A nanobody against a copper amine oxidase-like N-terminal domain

How does a protein grip a surface that mixes exposed backbone, charged groups and greasy patches? Every polar group it covers gives up water and needs a new partner, and every side chain must fit the space available. That is the problem posed by our target, a copper amine oxidase-like N-terminal domain-containing protein from Sporotomaculum syntrophicum. All structures and outcomes here come from comparing computed models of the complex, and none is measured.

The target: MLFSNIRVVVDGALLLDTDEPFLLNGRVYVPLRTVAEALDKEVAWQDNLVLIGSGKQGLLLPYLAPPSVHGVNWRVGESQVNGTVYEQGFHVVGMKGWKEADMTFNVGQKYIKEISGSIALDDGNKENVQPVKVKIMLDKEIIWQGTLKSGQKPIPITIKPAVKSRQIIVQMDNLAETRIDFIGFKAKY

The starting nanobody: QVQLVESGGGSVQAGGSLRLSCVASGDISSIDLVGWFRQAPGKEREGVAALRINLGSTYYADSVKGRFTVSLDNAKNTVYLQMNSLKPEDTALYYCAAVTKKNSIYDSFDSYSYWGQGTQVTVSA

Modelled complex:
Amino acid sequence: MLFSNIRVVVDGALLLDTDEPFLLNGRVYVPLRTVAEALDKEVAWQDNLVLIGSGKQGLLLPYLAPPSVHGVNWRVGESQVNGTVYEQGFHVVGMKGWKEADMTFNVGQKYIKEISGSIALDDGNKENVQPVKVKIMLDKEIIWQGTLKSGQKPIPITIKPAVKSRQIIVQMDNLAETRIDFIGFKAKY
Amino acid sequence: QVQLVESGGGSVQAGGSLRLSCVASGDISSIDLVGWFRQAPGKEREGVAALRINLGSTYYADSVKGRFTVSLDNAKNTVYLQMNSLKPEDTALYYCAAVTKKNSIYDSFDSYSYWGQGTQVTVSA
């Protein structure tokens, strides 16, 4: 760490009452909380994530609670549907040998105000994928279900359960090795 | 940390039954899913059965549906794999594995983070 009397100016105002910034490997490191608060953003810590200003925008489901999965691999990242690239979301890909699959987000009795985003089959799928059935549940209650078919536009989902729940569960049937995109798929709490 | 120990393997004639046990210890409350896997010589490891701890849902590979049953004994922290109507093609080293509630926030890489040492099942014609 190299201290060189570095100061931080936020929106034209010099930050006061902050830990001194430092250099490391050619990069400047600044006190996050002080800078974020000067920009009127809240800072929180959750499951090895530093969250800045996330309260009203909601969180992608994996950031709200890392999922445990069966029958799929998953990843946060961009997707492409009908030639359009969507930069934020996550996807699943069905694993060989399993027809039924799930993602389970253990939210620990968290109040779930809204779940929203879009769901689609990715352009990387083969042309003749079979329809995939999807259910979204809060604990044992189905809050959305549908069937995804080749060539469809992303299906918008907006659900306002306004309840506490232990788990958000995505169940998938007839998935095979199909990729499903959860575009901007977030929960507000 | 979670530790998993399998037992119950052995040799049996085709049509016979075996019950495998997977005893969990350590941070047991963190376990969300237990899976059974098998690997025959010269083949890739494959999933056999899985059980969700809290929801109780069970999943089976098509090759074992109707013959194998996975179950949980909470009092003994043990997941069982009851294998009935065994066939020579069921011969393999069987592993149990666990997924904990605190997983990666980016992808499913290393989803099954804890593995047992394996127990051998041999089915003779």

Numbering runs sequentially along each chain, without an antibody scheme. At the start, the binder's CDR1 and CDR2 loops meet the target around Ser68, His70 and Asp102, while CDR3 runs alongside target residues Asn73 to Val76. Each variant is made from, and compared with, the incumbent, our best design so far.

1. We begin with p.Leu55Phe and p.Ser108Ile. Binder Leu55 rests on target Ile169, while binder Ser108 hydrogen-bonds to target Asn73 and pairs with the backbone of Trp74. The two together give a worse predicted binder, and the incumbent stays. The model finds no reliable placement. Both substitutions add bulk, so crowding is plausible, but we cannot say where.

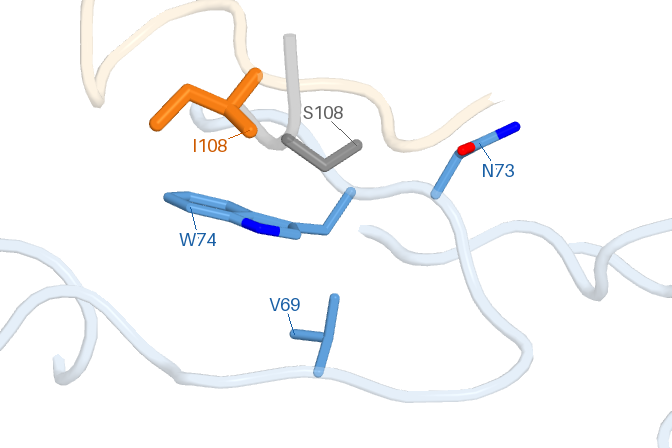
Close-up of p.Ser108Ile near target Val69, Asn73 and Trp74, with the old side chain gray, the new one orange and target residues blue. Dashes in these pictures mark polar contacts in a single prediction; the description keeps to bonds found in a majority of the models.

2. Next is p.Asp107Val, at a CDR3 aspartate that forms a salt bridge with target Arg75. The computed verdict is destabilizing for binding, so we set it aside. With no dependable pose, contacts cannot explain this; perhaps a branched, nonpolar side chain suits this stretch of loop poorly.

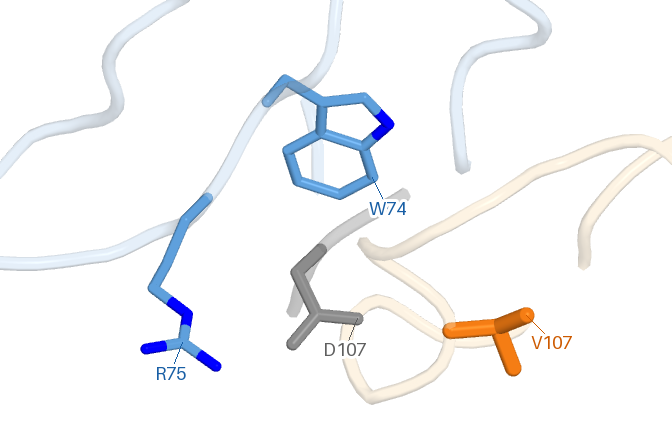
Close-up of p.Asp107Val, laid onto the earlier pose, with target Trp74 and Arg75.

3. Now take p.Ile105Gly with p.Ser108Gly. Binder Ile105 lies against target Leu49, Tyr63 and Pro66, and binder Ser108 against target Asn73 and Trp74. Should both be made, recognition is expected to improve greatly, and this becomes the incumbent. Gly105 only grazes the target, Gly108 keeps the backbone pairing with Trp74, and binder Phe109 now reaches Asn73. Shedding side chains may let the loop settle closer, though neither glycine can claim the credit alone.

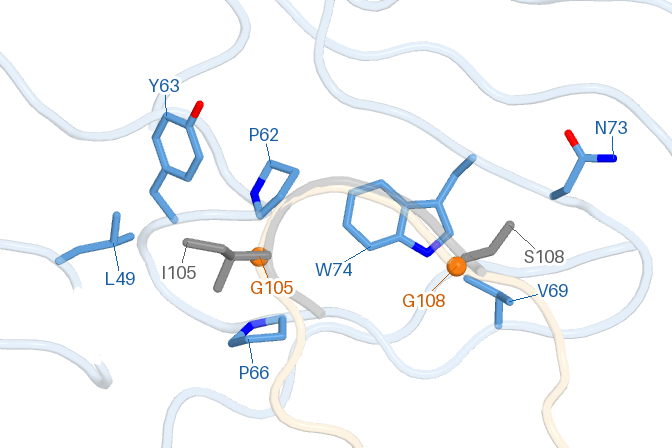
Close-up of p.Ile105Gly and p.Ser108Gly, with target residues including Leu49, Tyr63, Pro66, Asn73 and Trp74.

4. With p.Ala50Trp we turn to a CDR2 alanine that just brushes target His70 and Trp98. Here is the call: predicted binding is sharply down, and alanine stays. The nanobody no longer docks convincingly. Probably the gap beside those target rings is too small for an indole.

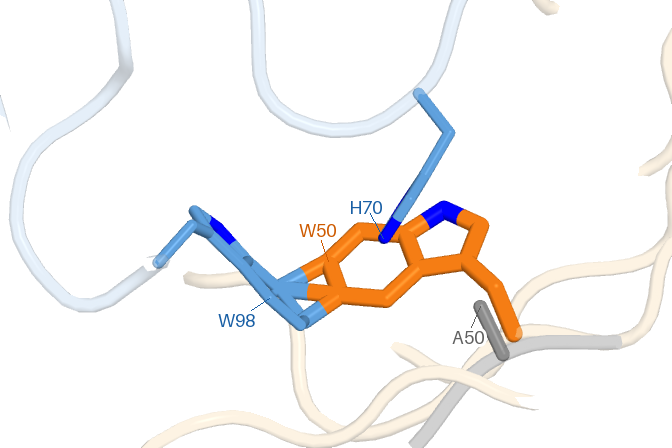
Close-up of p.Ala50Trp with target His70 and Trp98.

5. This variant combines p.Tyr59Phe and p.Asp107Glu. Binder Tyr59 lies across target His70, Trp98, Glu100, Ala101 and Asp102, hydrogen-bonding to the last, while binder Asp107 pairs with target Arg75. The result is a much worse predicted binder, which we drop. Glu107 preserves the salt bridge, but Phe59 retains only His70, and binder Arg52 loses its hydrogen bonds to target Ser68. The missing hydroxyl is the natural suspect, although the pair does not isolate it.

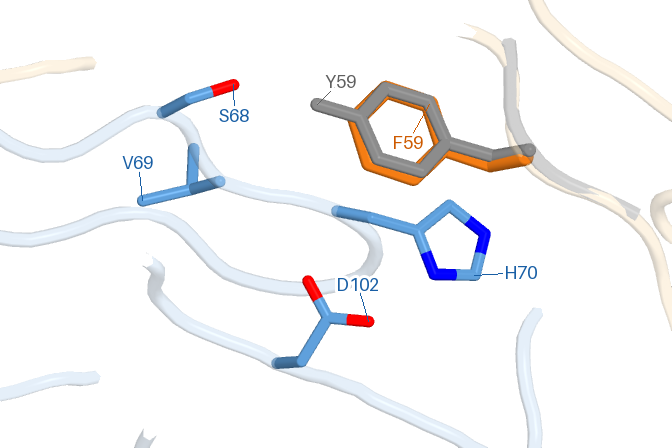
Close-up of p.Tyr59Phe with target Ser68, Val69, His70 and Asp102, the old binder laid onto the new pose.

6. Consider p.Asp107Ser, again at the binder's partner for target Arg75. The modelled verdict is stabilizing for binding, and we have a new incumbent. Ser107 sits lightly by target Val69, Val72 and Asn73. Binder residues 106 and 108 lose their earlier backbone pairings, while binder Asp32, Ala50 and Tyr59 gain contacts with target Gln167, His70 and Gln171, respectively. The salt bridge is apparently dispensable, and a small polar residue may let the whole nanobody reseat.

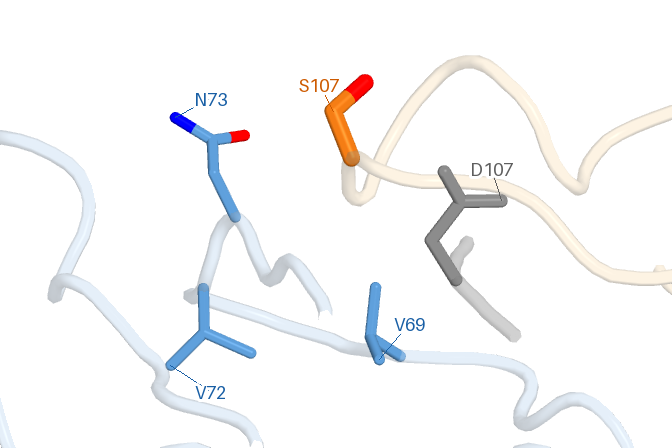
Close-up of p.Asp107Ser with target Val69, Val72 and Asn73, the old binder laid onto the new pose.

7. In p.Arg52Asn we replace a CDR2 arginine that forms a salt bridge with target Asp102 and hydrogen-bonds to Ser68 and Thr104. Should this be made, recognition is predicted to deteriorate badly, so arginine remains. No trustworthy complex emerges. Asparagine is short and neutral, and presumably cannot serve all those partners at once.

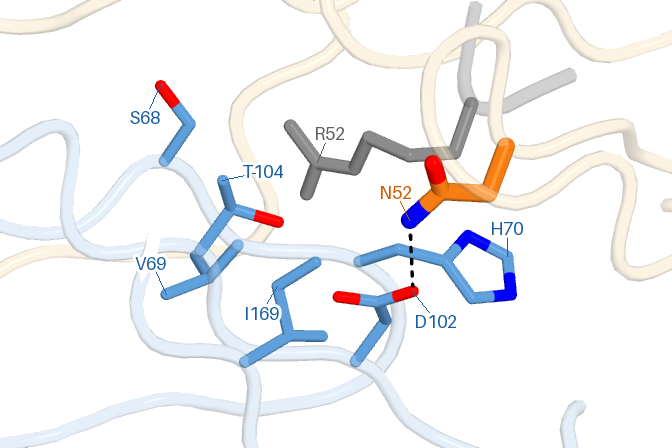
Close-up of p.Arg52Asn with target residues including Ser68, Asp102 and Thr104.

8. Next come p.Ala50Gly and p.Tyr106Phe. Binder Ala50 touches target His70, and binder Tyr106 leans on target Trp74 and pairs with its backbone. The call is that computed binding is far down, and the incumbent holds. Gly50 makes no lasting contact, while Phe106 moves to target Leu49 and Tyr63 and pairs with Val76 instead. Either the lost methyl or the displaced loop could be responsible.

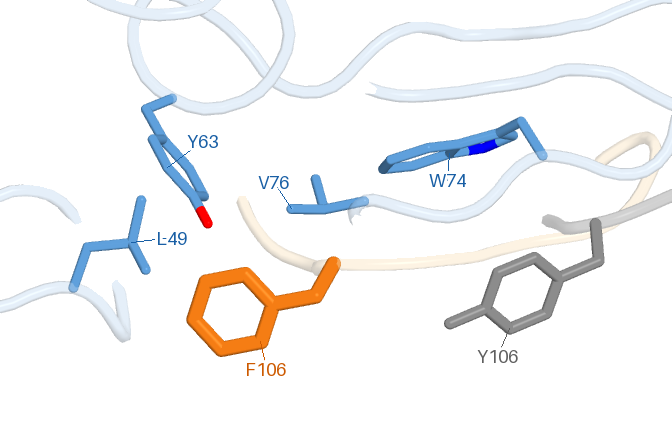
Close-up of p.Tyr106Phe with target Leu49, Tyr63, Trp74 and Val76, the old binder laid onto the new pose.

9. Now we pair p.Tyr59Glu with p.Asn103Phe. Binder Tyr59 spans target His70, Trp98 and Glu100 and hydrogen-bonds to Asp102 and Gln171; binder Asn103 skims target Ser68. This makes a far worse predicted binder, and we keep neither. The model cannot settle on a pose. Glutamate would trade a ring for a negative charge beside acidic target residues, a likely penalty, though the phenylalanine may contribute.

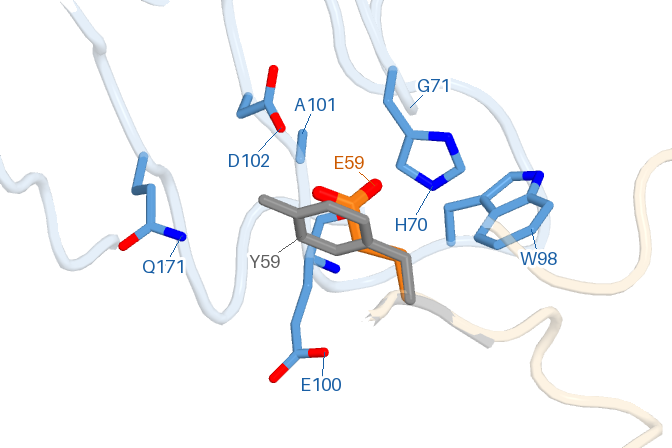
Close-up of p.Tyr59Glu, laid onto the earlier pose, with target residues including His70, Trp98, Glu100 and Asp102.

10. Take p.Ala50Gln and p.Tyr106Leu, at the binder residues touching target His70 and Trp74, respectively. The predicted verdict is strongly destabilizing for binding, so the incumbent stands. The placement becomes uncertain. Glutamine may overfill the space at position 50, as we suspect tryptophan does, but its effect cannot be separated from the leucine's.

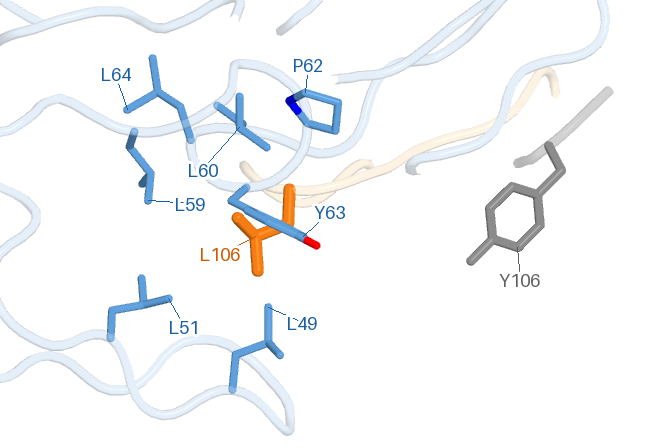
Close-up of p.Tyr106Leu, laid onto the earlier pose, with target residues including Leu49, Pro62 and Tyr63.

11. Here we have p.Asp32Ala with p.Tyr106Asp. Binder Asp32, in CDR1, hydrogen-bonds to target Asn106 and Gln167, and binder Tyr106 still lies along target Trp74. Should both be made, recognition is expected to deteriorate severely, and we pass them over. There is no credible pose to inspect. Alanine cannot make the carboxylate's hydrogen bonds, which may matter, but the new charge at binder position 106 could also hurt.

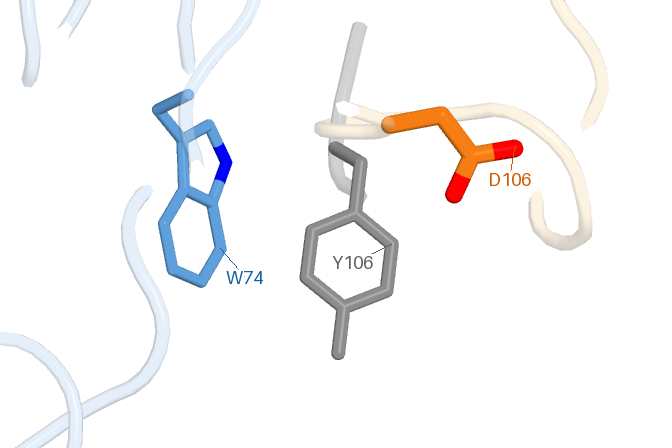
Close-up of p.Tyr106Asp with target Trp74.

12. With p.Asp32Tyr, that same partner of target Asn106 and Gln167 changes alone. The call: predicted binding is steeply down, so aspartate stays. Again the docking is unreliable. This polar spot seems to prefer a compact hydrogen-bond acceptor, a role that neither tyrosine nor alanine fills well.

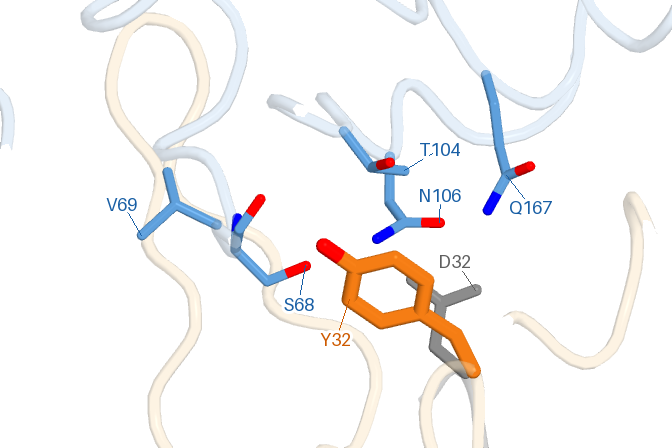
Close-up of p.Asp32Tyr, laid onto the earlier pose, with target residues including Ser68, Asn106 and Gln167.

13. We return to CDR3 for p.Ser104Pro and p.Phe109Tyr. Binder Ser104 touches target Pro66, and binder Phe109 by now has no consistent partner. Together they give a better predicted binder, our new incumbent. Pro104 lies along target Pro66, Pro67 and Ser68, while Tyr109 meets target Met95 and hydrogen-bonds to Trp98. Binder Ser107 gains a hydrogen bond to target Asn73, though some polar contacts elsewhere lapse. Proline may steady the loop and the hydroxyl may anchor it; their shares are unknown.

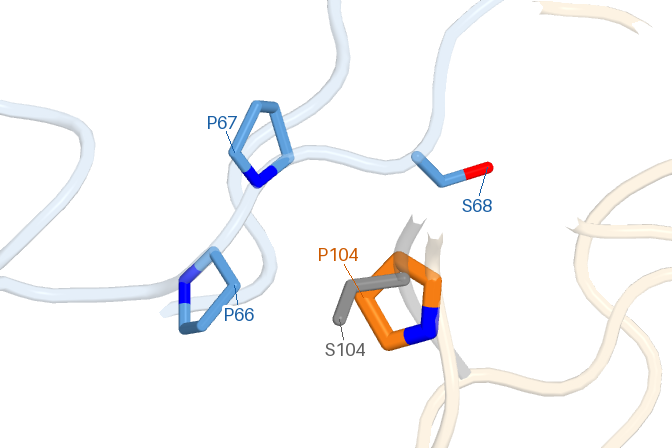
Close-up of p.Ser104Pro with target Pro66, Pro67 and Ser68.

14. Next, p.Leu55Gly removes a CDR2 side chain nestled among target Met137, Lys140 and Ile169. The computed verdict is destabilizing for binding, and leucine is retained. Gly55 loses touch with the target and the pose shifts, with new contacts to target Met95 and Lys96 but without binder Asp32's hydrogen bond to target Asn106. Leucine's fit in this greasy patch probably helps set the nanobody's orientation.

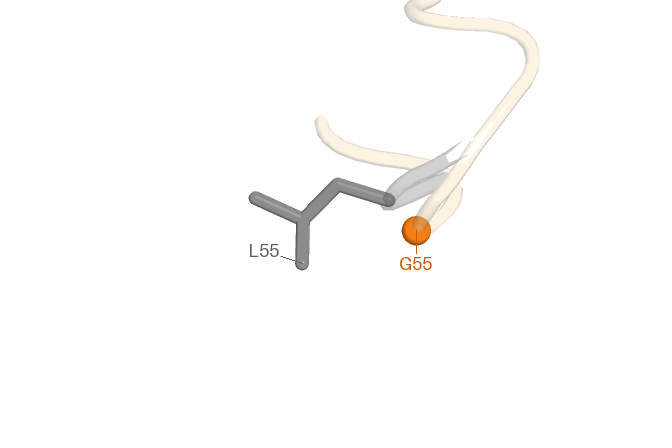
Close-up of p.Leu55Gly, the old binder laid onto the new pose, with no target residue drawn.

15. Now consider p.Asn54Leu and p.Tyr106Lys. Binder Asn54 hydrogen-bonds to target Gln167, while binder Tyr106 rests on target Trp74 and Arg75. Should both be made, recognition is predicted to improve, and this variant takes over. Leu54 lies against target Arg166 and Gln167, and Lys106 holds Trp74 through its backbone. Binder Gly105 now pairs with the backbone of target Pro67, and binder Lys65 regains a salt bridge to target Glu100. Added nonpolar contact and a reseated CDR3 may both help, and an aromatic ring at binder position 106 appears unnecessary.

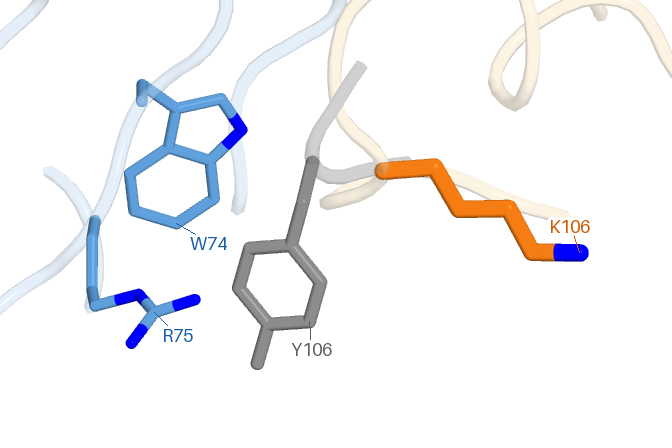
Close-up of p.Tyr106Lys with target Trp74 and Arg75.

16. This variant joins p.Arg52Asn to p.Ser107Pro. Binder Arg52 links target Ser68, Asp102 and Thr104, while binder Ser107 touches target Asn73 and hydrogen-bonds to the Trp74 backbone. The call is that modelled binding is far down, leaving the incumbent in place. Asn52 bonds only to Asp102, and Pro107, which has no hydrogen-bond donor, merely brushes Trp74 and Arg75. Asparagine already fares badly alone, so it may be enough to explain the loss.

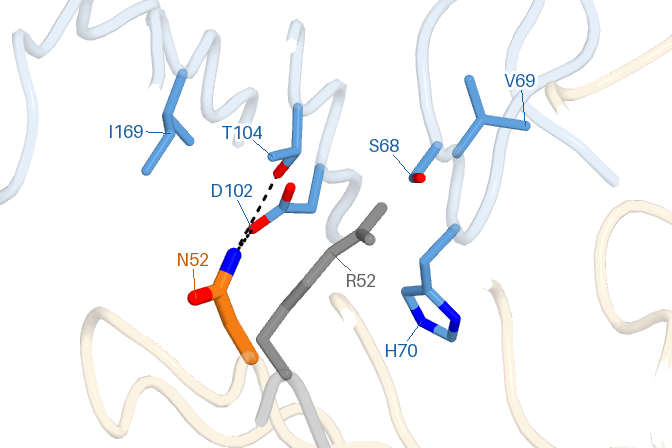
Close-up of p.Arg52Asn with target residues including Ser68, His70, Asp102 and Thr104.

The best design overall is therefore variant 15, carrying p.Asn54Leu, p.Ser104Pro, p.Ile105Gly, p.Tyr106Lys, p.Asp107Ser, p.Ser108Gly and p.Phe109Tyr. It is predicted to bind far better than the starting nanobody, with a confidently modelled interface.

Its sequence: QVQLVESGGGSVQAGGSLRLSCVASGDISSIDLVGWFRQAPGKEREGVAALRILLGSTYYADSVKGRFTVSLDNAKNTVYLQMNSLKPEDTALYYCAAVTKKNPGKSGYDSYSYWGQGTQVTVSA

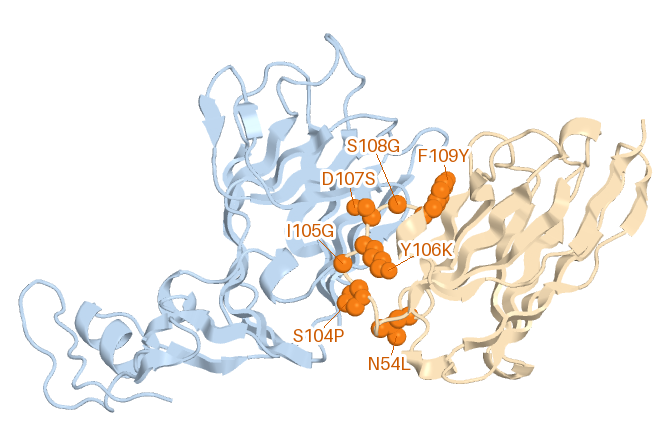
The whole final complex, with the target pale blue, the binder pale orange and side chains that differ from the start as orange spheres.

So what does this target want? The predictions favor a polar core, with binder Arg52 spanning target Ser68, Asp102 and Thr104, and binder Asp32 accepting hydrogen bonds from target Ser68 and Asn106. Beside these, they favor a tyrosine at binder position 59, its ring on target His70 and Trp98 and its hydroxyl toward Asp102. Binder position 50 does best as alanine, and leucines at 54 and 55 cover the target patch formed by Met137, Lys140, Arg166, Gln167 and Ile169.

In CDR3, the models favor backbone hydrogen bonds to target Pro67 and Val72 through Trp74. The preferred loop has glycines at 105 and 108, serine at 107 and lysine at 106, flanked by Pro104 and Tyr109, though only the serine is tested alone.

The predictions argue against bulk at binder positions 32 and 50, shortening Arg52, stripping Leu55 and placing valine at 107. On the less direct evidence of paired substitutions, they also discourage taking away Tyr59's hydroxyl or putting an acid in its place.